Biochemist: A phenylalanine on a beta strand presents its ring to the binder at this site on bacterial SpoVG, a putative septation protein.

The target sequence is: MRITDVRLRTVKNENELKLKAYADVTFEECFVIHGLKVIDGQKGMFVAMPSRKMPDGEYKDIAHPITPELRKDITDSVIAKYKEVMSQEITPIEVVEEEIVEE

The starting minibinder, 94 residues long, is: GNSAGDAAYIAYLAETARPIMVDILEDAAKKAKKKGITDPEEDEDGKYVSPKQVKELKRLLDKLSPSDISNVFKPYLNNGLSPGQILREVRRRA

Modelled complex:
Amino acid sequence: MRITDVRLRTVKNENELKLKAYADVTFEECFVIHGLKVIDGQKGMFVAMPSRKMPDGEYKDIAHPITPELRKDITDSVIAKYKEVMSQEITPIEVVEEEIVEE
Amino acid sequence: GNSAGDAAYIAYLAETARPIMVDILEDAAKKAKKKGITDPEEDEDGKYVSPKQVKELKRLLDKLSPSDISNVFKPYLNNGLSPGQILREVRRRA
């Protein structure tokens, strides 16, 4: 399953020291997962999948990779996009070519 | 589903979450020491912890299942738990 786009929204809240950005990931030019999170720990960066609070109070991922290869692809692609955006040192922007609401 | 794939993902998430939670509490203990906080365990906002509490967190994380570790970590990811709140959640599940 091929990743075809990554959009980032950096977090401007300086009080959120570990959470650095939100990401949306598009697969096969036809399917998007919204709301991934970029977490910056001392030992490296981690990409969290979106989750929902269940009726029993526990959280469950809405979507997640089940193979190590896809997990690594998602992580590497999102982190690479994050580093690209941060190296430009420009205002937080969506790095996808389309950020305009069409309707 | 794929229950073997789900178990592998939960294990991966738990292994990633352990060092991040340790980092959070270690940072809170370092901040308490740097600011001269004498009773970090008494902080009602849970933003400071003692070195004893960091050691406690590490011991408890070794005893928790991958699923339990993931379930402590996800509230942090969604709502931003304080270091004290993380330790409380780990204690509750241990």
């Amino acid at each position: 399953m091929r990743i075809t786009d990554v959009r980032l929204r950096t977090v401007k809240n300086e009080n959120e020291l570990k959470l650095k950005a939100y990401a949306d990931v598009t697969f096969e030019e036809c399917f998007v997962i919204h709301g991934l999170k970029v977490i910056d720990g001392q030992k490296g960066m981690f990409v969290a999948m979106p989750s929902r609070k269940m009726p029993d109070g526990e959280y469950k991922d809405i979507a997640h990779p089940i193979t190590p290869e896809l997990r690594k692809d998602i992580t590497d692609s999102v982190i690479a996009k994050y580093k690209e955006v941060m190296s430009q040192e420009i205002t937080p922007i969506e790095v996808v070519e389309e950020e305009i609401v069409e309707e | 589903g794929n229950s073997a794939g789900d178990a592998a993902y939960i294990a991966y998430l738990a292994e990633t979450a352990r060092p991040i939670m340790v980092d959070i509490l270690e940072d809170a203990a370092k901040k308490a020491k740097k600011k001269g906080i004498t009773d970090p365990e008494e902080d009602e906002d849970g933003k400071y912890v003692s070195p004893k509490q960091v050691k406690e967190l590490k011991r408890l994380l070794d005893k928790l299942s991958p699923s339990d570790i993931s379930n402590v970590f996800k509230p942090y990811l969604n709502n931003g738990l304080s270091p004290g709140q993380i330790l409380r959640e780990v204690r509750r599940r241990a």

How should I read the comparisons?

Structural biologist: Every structure and binding effect here is computed rather than measured. Each candidate makes substitutions in the running best, initially the starting binder, and is compared with it.

Biochemist: Does binding get worse or better with p.Leu13Arg + p.Tyr76Phe?

Structural biologist: Worse, by prediction. In the starting binder, Leu13 in helix 1 rests against target Phe46, and Tyr76 in helix 3 grazes target Lys18. The candidate cannot be placed reliably, so its contacts explain nothing. Charge in a hydrophobic patch could be costly, but neither substitution is isolated.

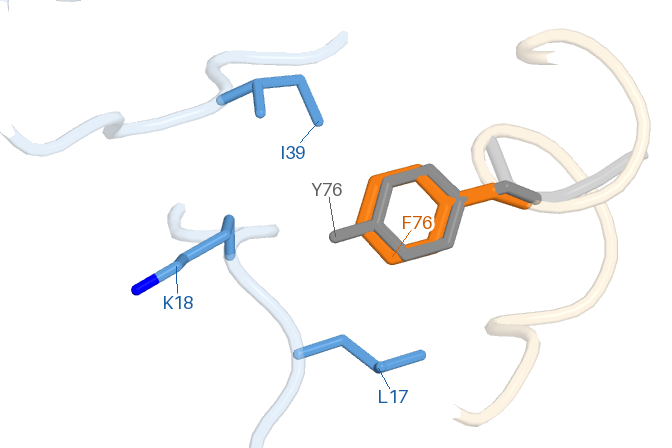
The p.Tyr76Phe substitution, with the old side chain gray, the new one orange, and target Leu17, Lys18 and Ile39 blue. Throughout, dashed lines are the polar contacts of just the one model drawn; the text counts only contacts that most of the models share.

Biochemist: Would p.Thr16Lys make this a worse binder or a better one?

Structural biologist: Far better, as modelled, and it becomes the running best. Both side chains contact target Phe46 from helix 1, but lysine's long hydrocarbon stem may cover the ring better. Binder Tyr9 also moves its hydrogen bond from target Asp61 to the backbone of target Met49, binder Leu77 gains target Lys37, and binder Tyr12 leaves Phe46.

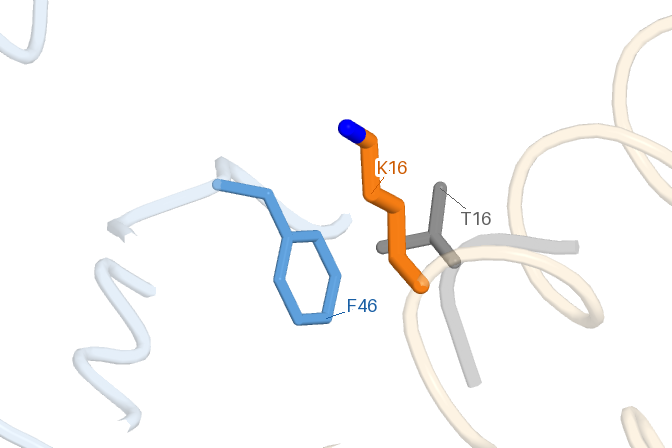
The p.Thr16Lys substitution beside target Phe46.

Biochemist: Up, down or flat: where does binding go with p.Lys74Glu?

Structural biologist: Down, in the prediction. Binder Lys74 in helix 3 forms a salt bridge with target Asp61. Glutamate keeps the contact with target Tyr59 and adds a hydrogen bond to target Ser51, but puts a negative charge beside Asp61. Repulsion probably outweighs the new bond.

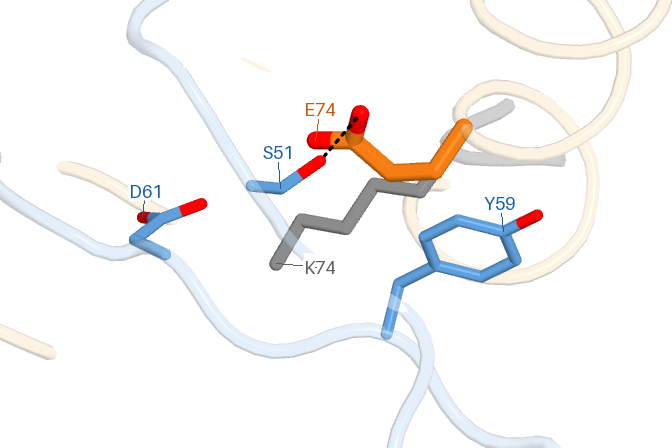
The p.Lys74Glu substitution with target Ser51, Tyr59 and Asp61.

Biochemist: What does p.Lys16Thr + p.Arg93Gln do to binding?

Structural biologist: It greatly weakens predicted binding. Threonine still touches target Phe46, but the rearrangements that accompany lysine are undone. In helix 4, glutamine loses the salt bridge from binder Arg93 to target Glu58. Given the earlier single substitution at position 16, that reversal could explain the drop, leaving the bridge's value uncertain.

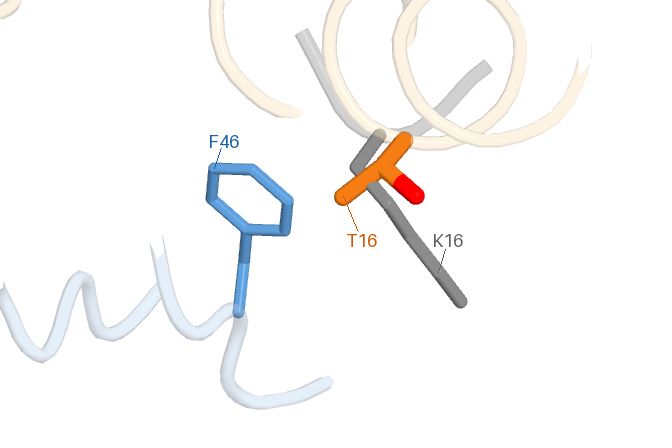
The p.Lys16Thr substitution beside target Phe46.

Biochemist: Is binding worse or better with p.Leu13His + p.Asn71Tyr?

Structural biologist: Far worse, the prediction says. Histidine keeps leucine's contact with target Phe46 but is more polar. In helix 3, tyrosine lies against target Glu58, which asparagine only skims. Binder Tyr9 loses its bond to the target Met49 backbone. Either substitution could be responsible.

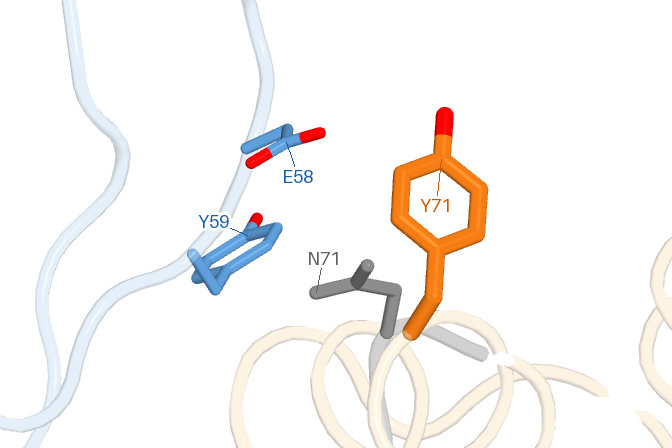
The p.Asn71Tyr substitution with target Glu58 and Tyr59.

Biochemist: Hypothetically, would p.Asn79Glu make binding worse or better?

Structural biologist: Neither, as computed, so the running best stands. Glutamate in helix 3 keeps asparagine's hydrogen bond to target Tyr59, leans on that residue and forms a salt bridge with target Lys53. Binder Tyr76 trades packing against target Leu17 for a hydrogen bond to target Glu16. An exposed salt bridge may barely repay the cost of shedding water.

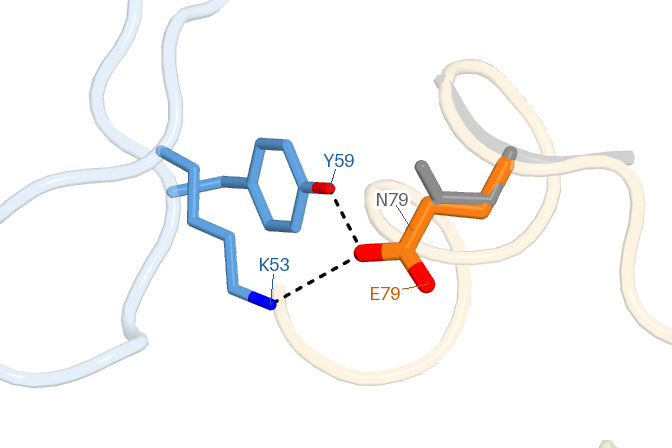
The p.Asn79Glu substitution with target Lys53 and Tyr59.

Biochemist: Is binding up, down or flat with p.Tyr76Glu?

Structural biologist: Sharply down, by prediction. In the running best, Tyr76 nestles against target Leu17 and hydrogen-bonds to its backbone. With glutamate, the binder has no dependable placement. I infer that a shorter, charged side chain is a poor replacement for the ring beside this target loop.

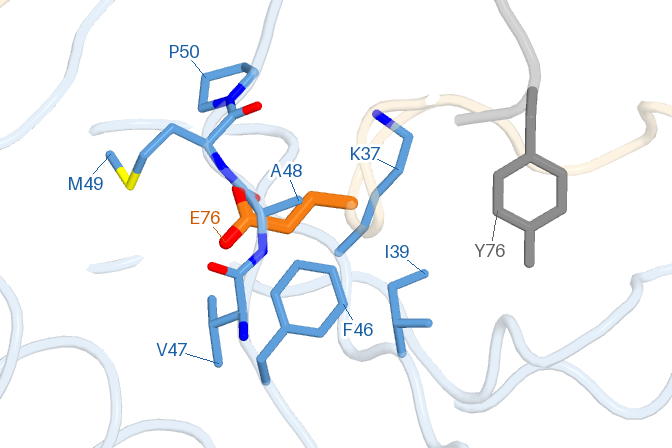
The p.Tyr76Glu variant laid onto the earlier design's pose, with target Lys37, Ile39 and Phe46 through Pro50.

Biochemist: What happens to binding with p.Pro75Gly + p.Asn79Glu?

Structural biologist: It is predicted to strengthen, and both substitutions join the running best. Binder Pro75 in helix 3 presses against target Tyr59, whereas glycine hardly reaches it. Binder Glu79 again engages target Lys53 and Tyr59, and binder Asn71 now settles against Tyr59. Since Glu79 alone changes little, glycine appears to make the difference, at least in this pairing, perhaps by relaxing a backbone that proline constrains.

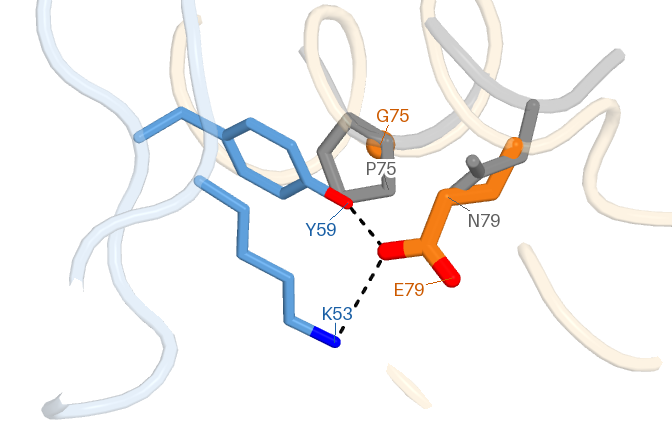
The p.Pro75Gly + p.Asn79Glu substitutions with target Lys53 and Tyr59.

Biochemist: Does p.Gly1Ser + p.Lys33Glu leave binding worse or better?

Structural biologist: Most likely neither, going by the prediction, and the pair is not kept. Binder position 1, in the terminal loop, and position 33, in helix 1, make no lasting target contact before or after. That probably explains why even a charge reversal matters little.

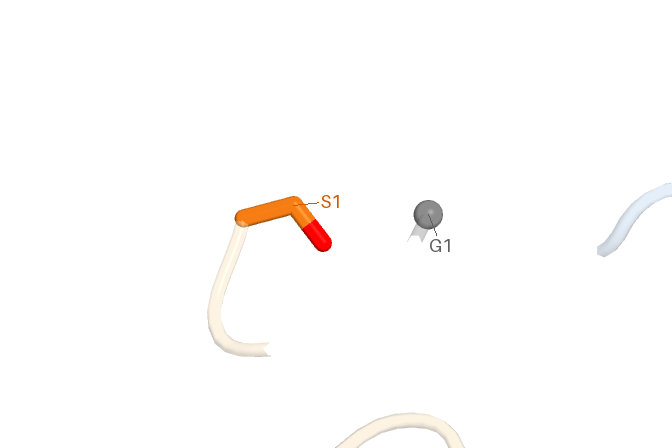
The p.Gly1Ser substitution, with the old binder laid onto the new pose and no target residue near enough to draw.

Biochemist: Would p.Tyr12Ile + p.Lys74Ala bind worse or better?

Structural biologist: Far worse, as modelled. Isoleucine in helix 1 still meets target Arg71, but has no aromatic face to offer its charged group. Alanine keeps target Tyr59 while losing lysine's contact with target Ser51 and salt bridge to target Asp61. Both losses are plausible causes, and they cannot be separated here.

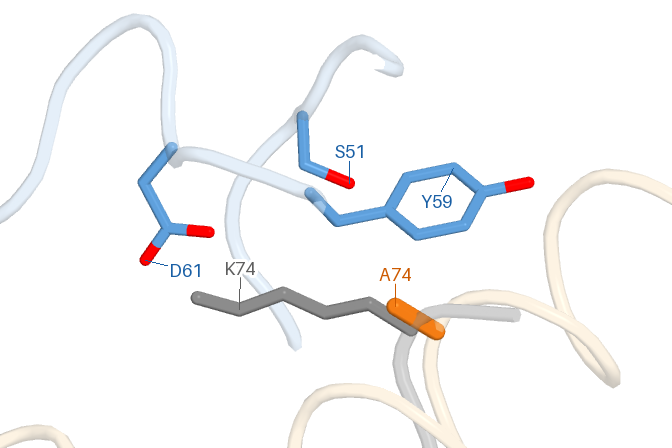
The p.Lys74Ala substitution with target Ser51, Tyr59 and Asp61.

Biochemist: Up, down or flat for p.Tyr12Arg + p.Glu79Gln?

Structural biologist: Predicted binding goes far down. Arginine replaces tyrosine's packing against target Arg71 with a neighbouring positive charge. Glutamine preserves the contacts with target Tyr59 but drops the salt bridge to target Lys53, and binder Tyr9 loses target Met49 and Asp61. Repulsion is a reasonable suspect, though it is not isolated.

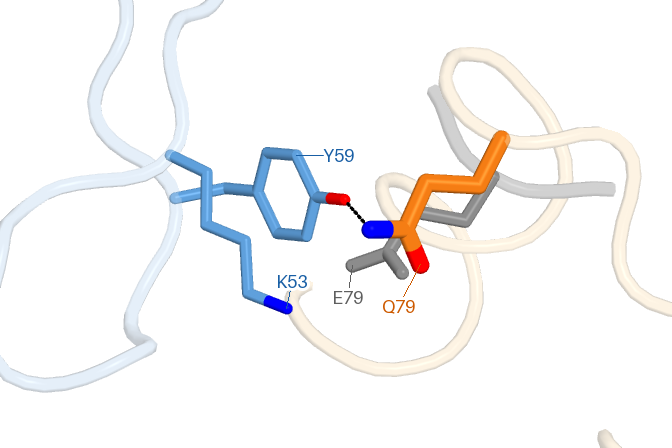
The p.Glu79Gln substitution with target Lys53 and Tyr59.

Biochemist: What does p.Leu77Ala do?

Structural biologist: It weakens computed binding. Binder Leu77 in helix 3 spans target Lys37 and Ile39, while alanine reaches only Lys37. Binder Phe73 picks up the Ile39 contact, but a methyl group probably leaves too little hydrophobic bulk against this strand.

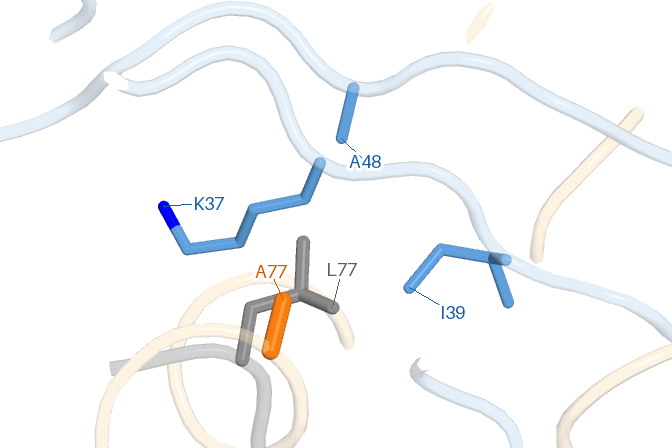
The p.Leu77Ala substitution with target Lys37, Ile39 and Ala48.

Biochemist: Does binding get worse or better with p.Lys16Glu + p.Asp23Glu?

Structural biologist: Much worse, by prediction. Binder Glu16 still touches target Phe46, with a shorter stem and the opposite charge. Further along helix 1, Asp23 hydrogen-bonds to the backbone of target Gln42; the longer glutamate gives that up for a salt bridge with target Lys18. Packing against target Ile39 and His64 also suffers, so the pair may shift the helix unfavorably.

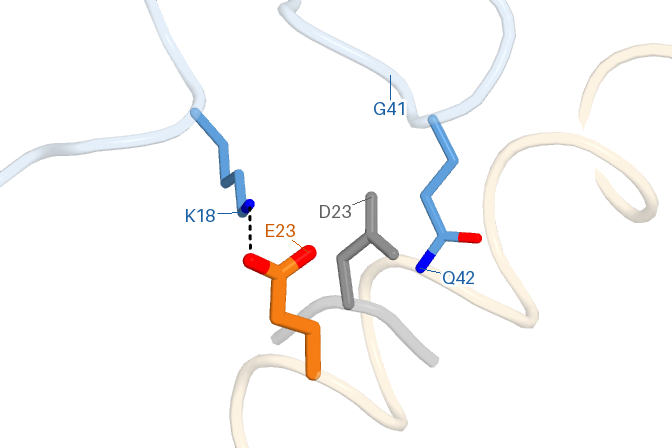
The p.Asp23Glu substitution with target Lys18, Gly41 and Gln42.

Biochemist: Would p.Ile20Val + p.Leu77Val make the binder worse or better?

Structural biologist: Better, as predicted, and this becomes the running best. Binder Val20 in helix 1 retains isoleucine's contacts with target Lys18, Ile39 and Phe46. Binder Val77 keeps target Lys37 and cedes Ile39 to binder Phe73, while binder Tyr76 gains packing against Lys18. Alanine at 77 cedes Ile39 too, so that exchange cannot explain the gain. Modest trimming may let the helices sit more snugly, but neither valine earns the credit alone.

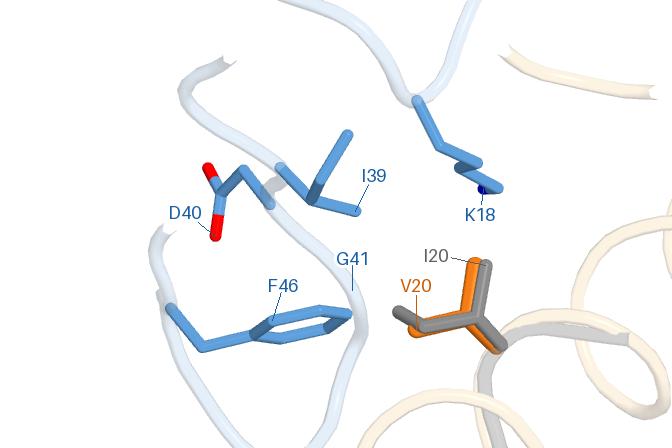
The p.Ile20Val substitution with target Lys18, Ile39, Asp40, Gly41 and Phe46.

Biochemist: Does p.Lys16Tyr + p.Asp27Glu send binding up, send it down or leave it flat?

Structural biologist: Far down, in the prediction. Tyrosine keeps target Phe46 and adds hydrogen bonds to the backbone of target Gly41 and Gly44. However, binder Val20 loses target Ile39 and Phe46, and binder Asp23 loses its bond to target Gln42. In helix 1, Glu27 also forfeits aspartate's salt bridge to target Lys18. The new bonds apparently fail to offset these losses.

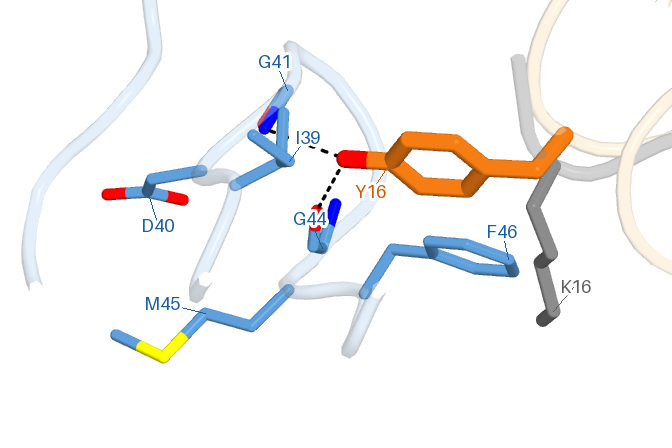
The p.Lys16Tyr substitution with target Ile39, Gly41, Gly44, Met45 and Phe46.

Biochemist: How does p.Lys16Leu + p.Asn78Asp affect binding?

Structural biologist: It weakens modelled binding. Leucine maintains the contact with target Phe46. In helix 3, aspartate keeps asparagine's hydrogen bond to target Ser51 and contact with target Tyr59, adding a salt bridge to target Lys37. These local contacts do not explain the decline, although binder Asp23 again loses its backbone bond to target Gln42.

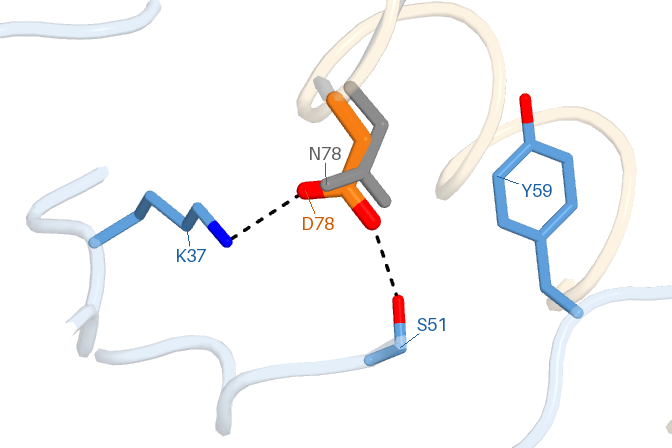
The p.Asn78Asp substitution with target Lys37, Ser51 and Tyr59.

Biochemist: Is binding worse or better with p.Lys16Tyr + p.Asn71Val?

Structural biologist: Far worse, as computed. Tyrosine bonds to the target backbone at Ile39, Gly41 and Gly44, while binder Val20 again loses Ile39. Valine touches target Glu58, but its side chain cannot supply asparagine's hydrogen bond to the target Tyr59 backbone. Both Tyr16 candidates fare badly, suggesting that the ring displaces its neighbours, though each carries another substitution.

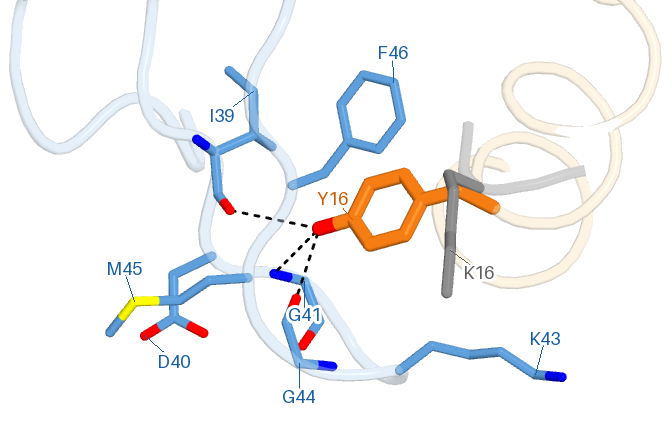
The p.Lys16Tyr substitution with target Ile39, Gly41, Lys43, Gly44, Met45 and Phe46.

Biochemist: Hypothetically, is p.Glu79Asp worse or better?

Structural biologist: Neither, by prediction, so Glu79 stays. Aspartate loses some packing but retains the salt bridge to target Lys53 and the hydrogen bond to target Tyr59. Either acid seems long enough here.

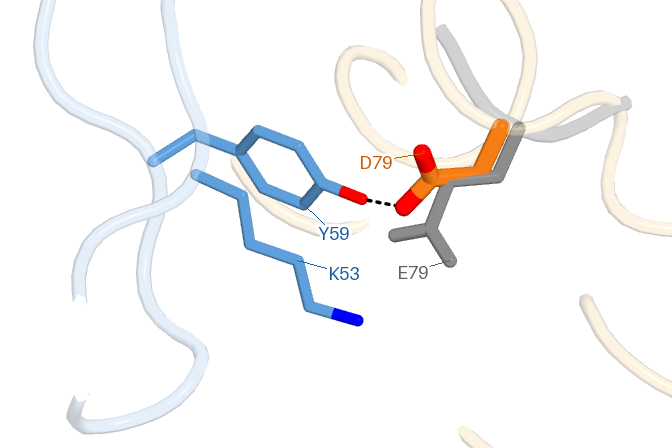
The p.Glu79Asp substitution with target Lys53 and Tyr59.

Biochemist: Up, down or flat with p.Ala8Ile + p.Lys74Gln?

Structural biologist: Flat, as modelled, and the running best is unchanged. Binder position 8 in helix 1 only brushes target Arg71, with isoleucine also grazing target Pro68. Glutamine loses the salt bridge to target Asp61 but hydrogen-bonds to target Ser51 and stays against target Tyr59. The bridge therefore looks replaceable, unless isoleucine compensates for it.

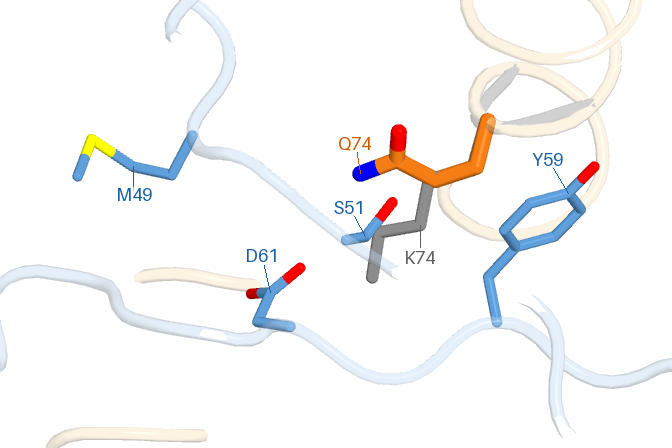
The p.Lys74Gln substitution with target Met49, Ser51, Tyr59 and Asp61.

Biochemist: Which design comes out best overall?

Structural biologist: The one carrying p.Thr16Lys + p.Ile20Val + p.Pro75Gly + p.Leu77Val + p.Asn79Glu. It is predicted to bind far better than the start, with a confidently modelled interface.

Its sequence is: GNSAGDAAYIAYLAEKARPVMVDILEDAAKKAKKKGITDPEEDEDGKYVSPKQVKELKRLLDKLSPSDISNVFKGYVNEGLSPGQILREVRRRA

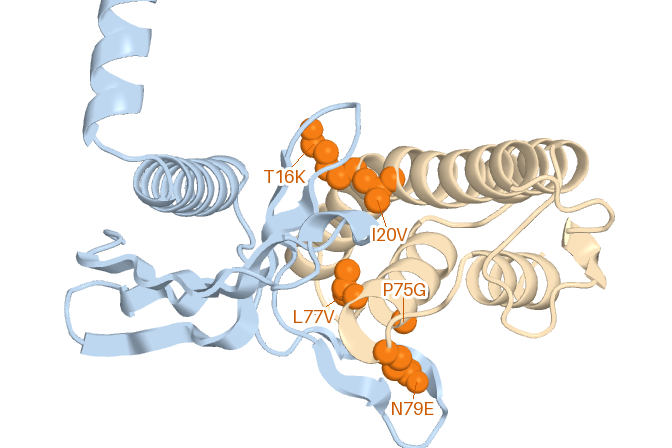
The whole final complex, with the target pale blue, the binder pale orange and side chains that differ from the start as orange spheres.

Biochemist: So what does this target want from a binder?

Structural biologist: The predictions favor nonpolar packing over target Phe46, Ile39 and Lys37, supplied by the stem of binder Lys16 together with Val20, Phe73 and Val77. Lysine at 16 has the clearest support. They also favor binder Tyr76 beside the target's Leu17 and Lys18 loop.

Around target Tyr59, they favor binder Asn71 and Asn78 for hydrogen bonding, and glycine at 75 paired with either acid at 79, facing target Lys53. Binder position 74 suits a long, positive or neutral polar side chain. Along helix 1, the best design keeps Asp6 at target His64, Tyr9 at target Met49, Tyr12 at target Arg71, Asp23 at target Gln42 and Asp27 at target Lys18, though none is varied alone.

The predictions argue against glutamate at binder positions 74 and 76, alanine at 77 and threonine at 16. Less certainly, because the substitutions come in pairs, they disfavor polar replacements for binder Leu13, losing the ring at 12, lengthening the aspartates at 23 and 27, and glutamate, leucine or tyrosine at 16.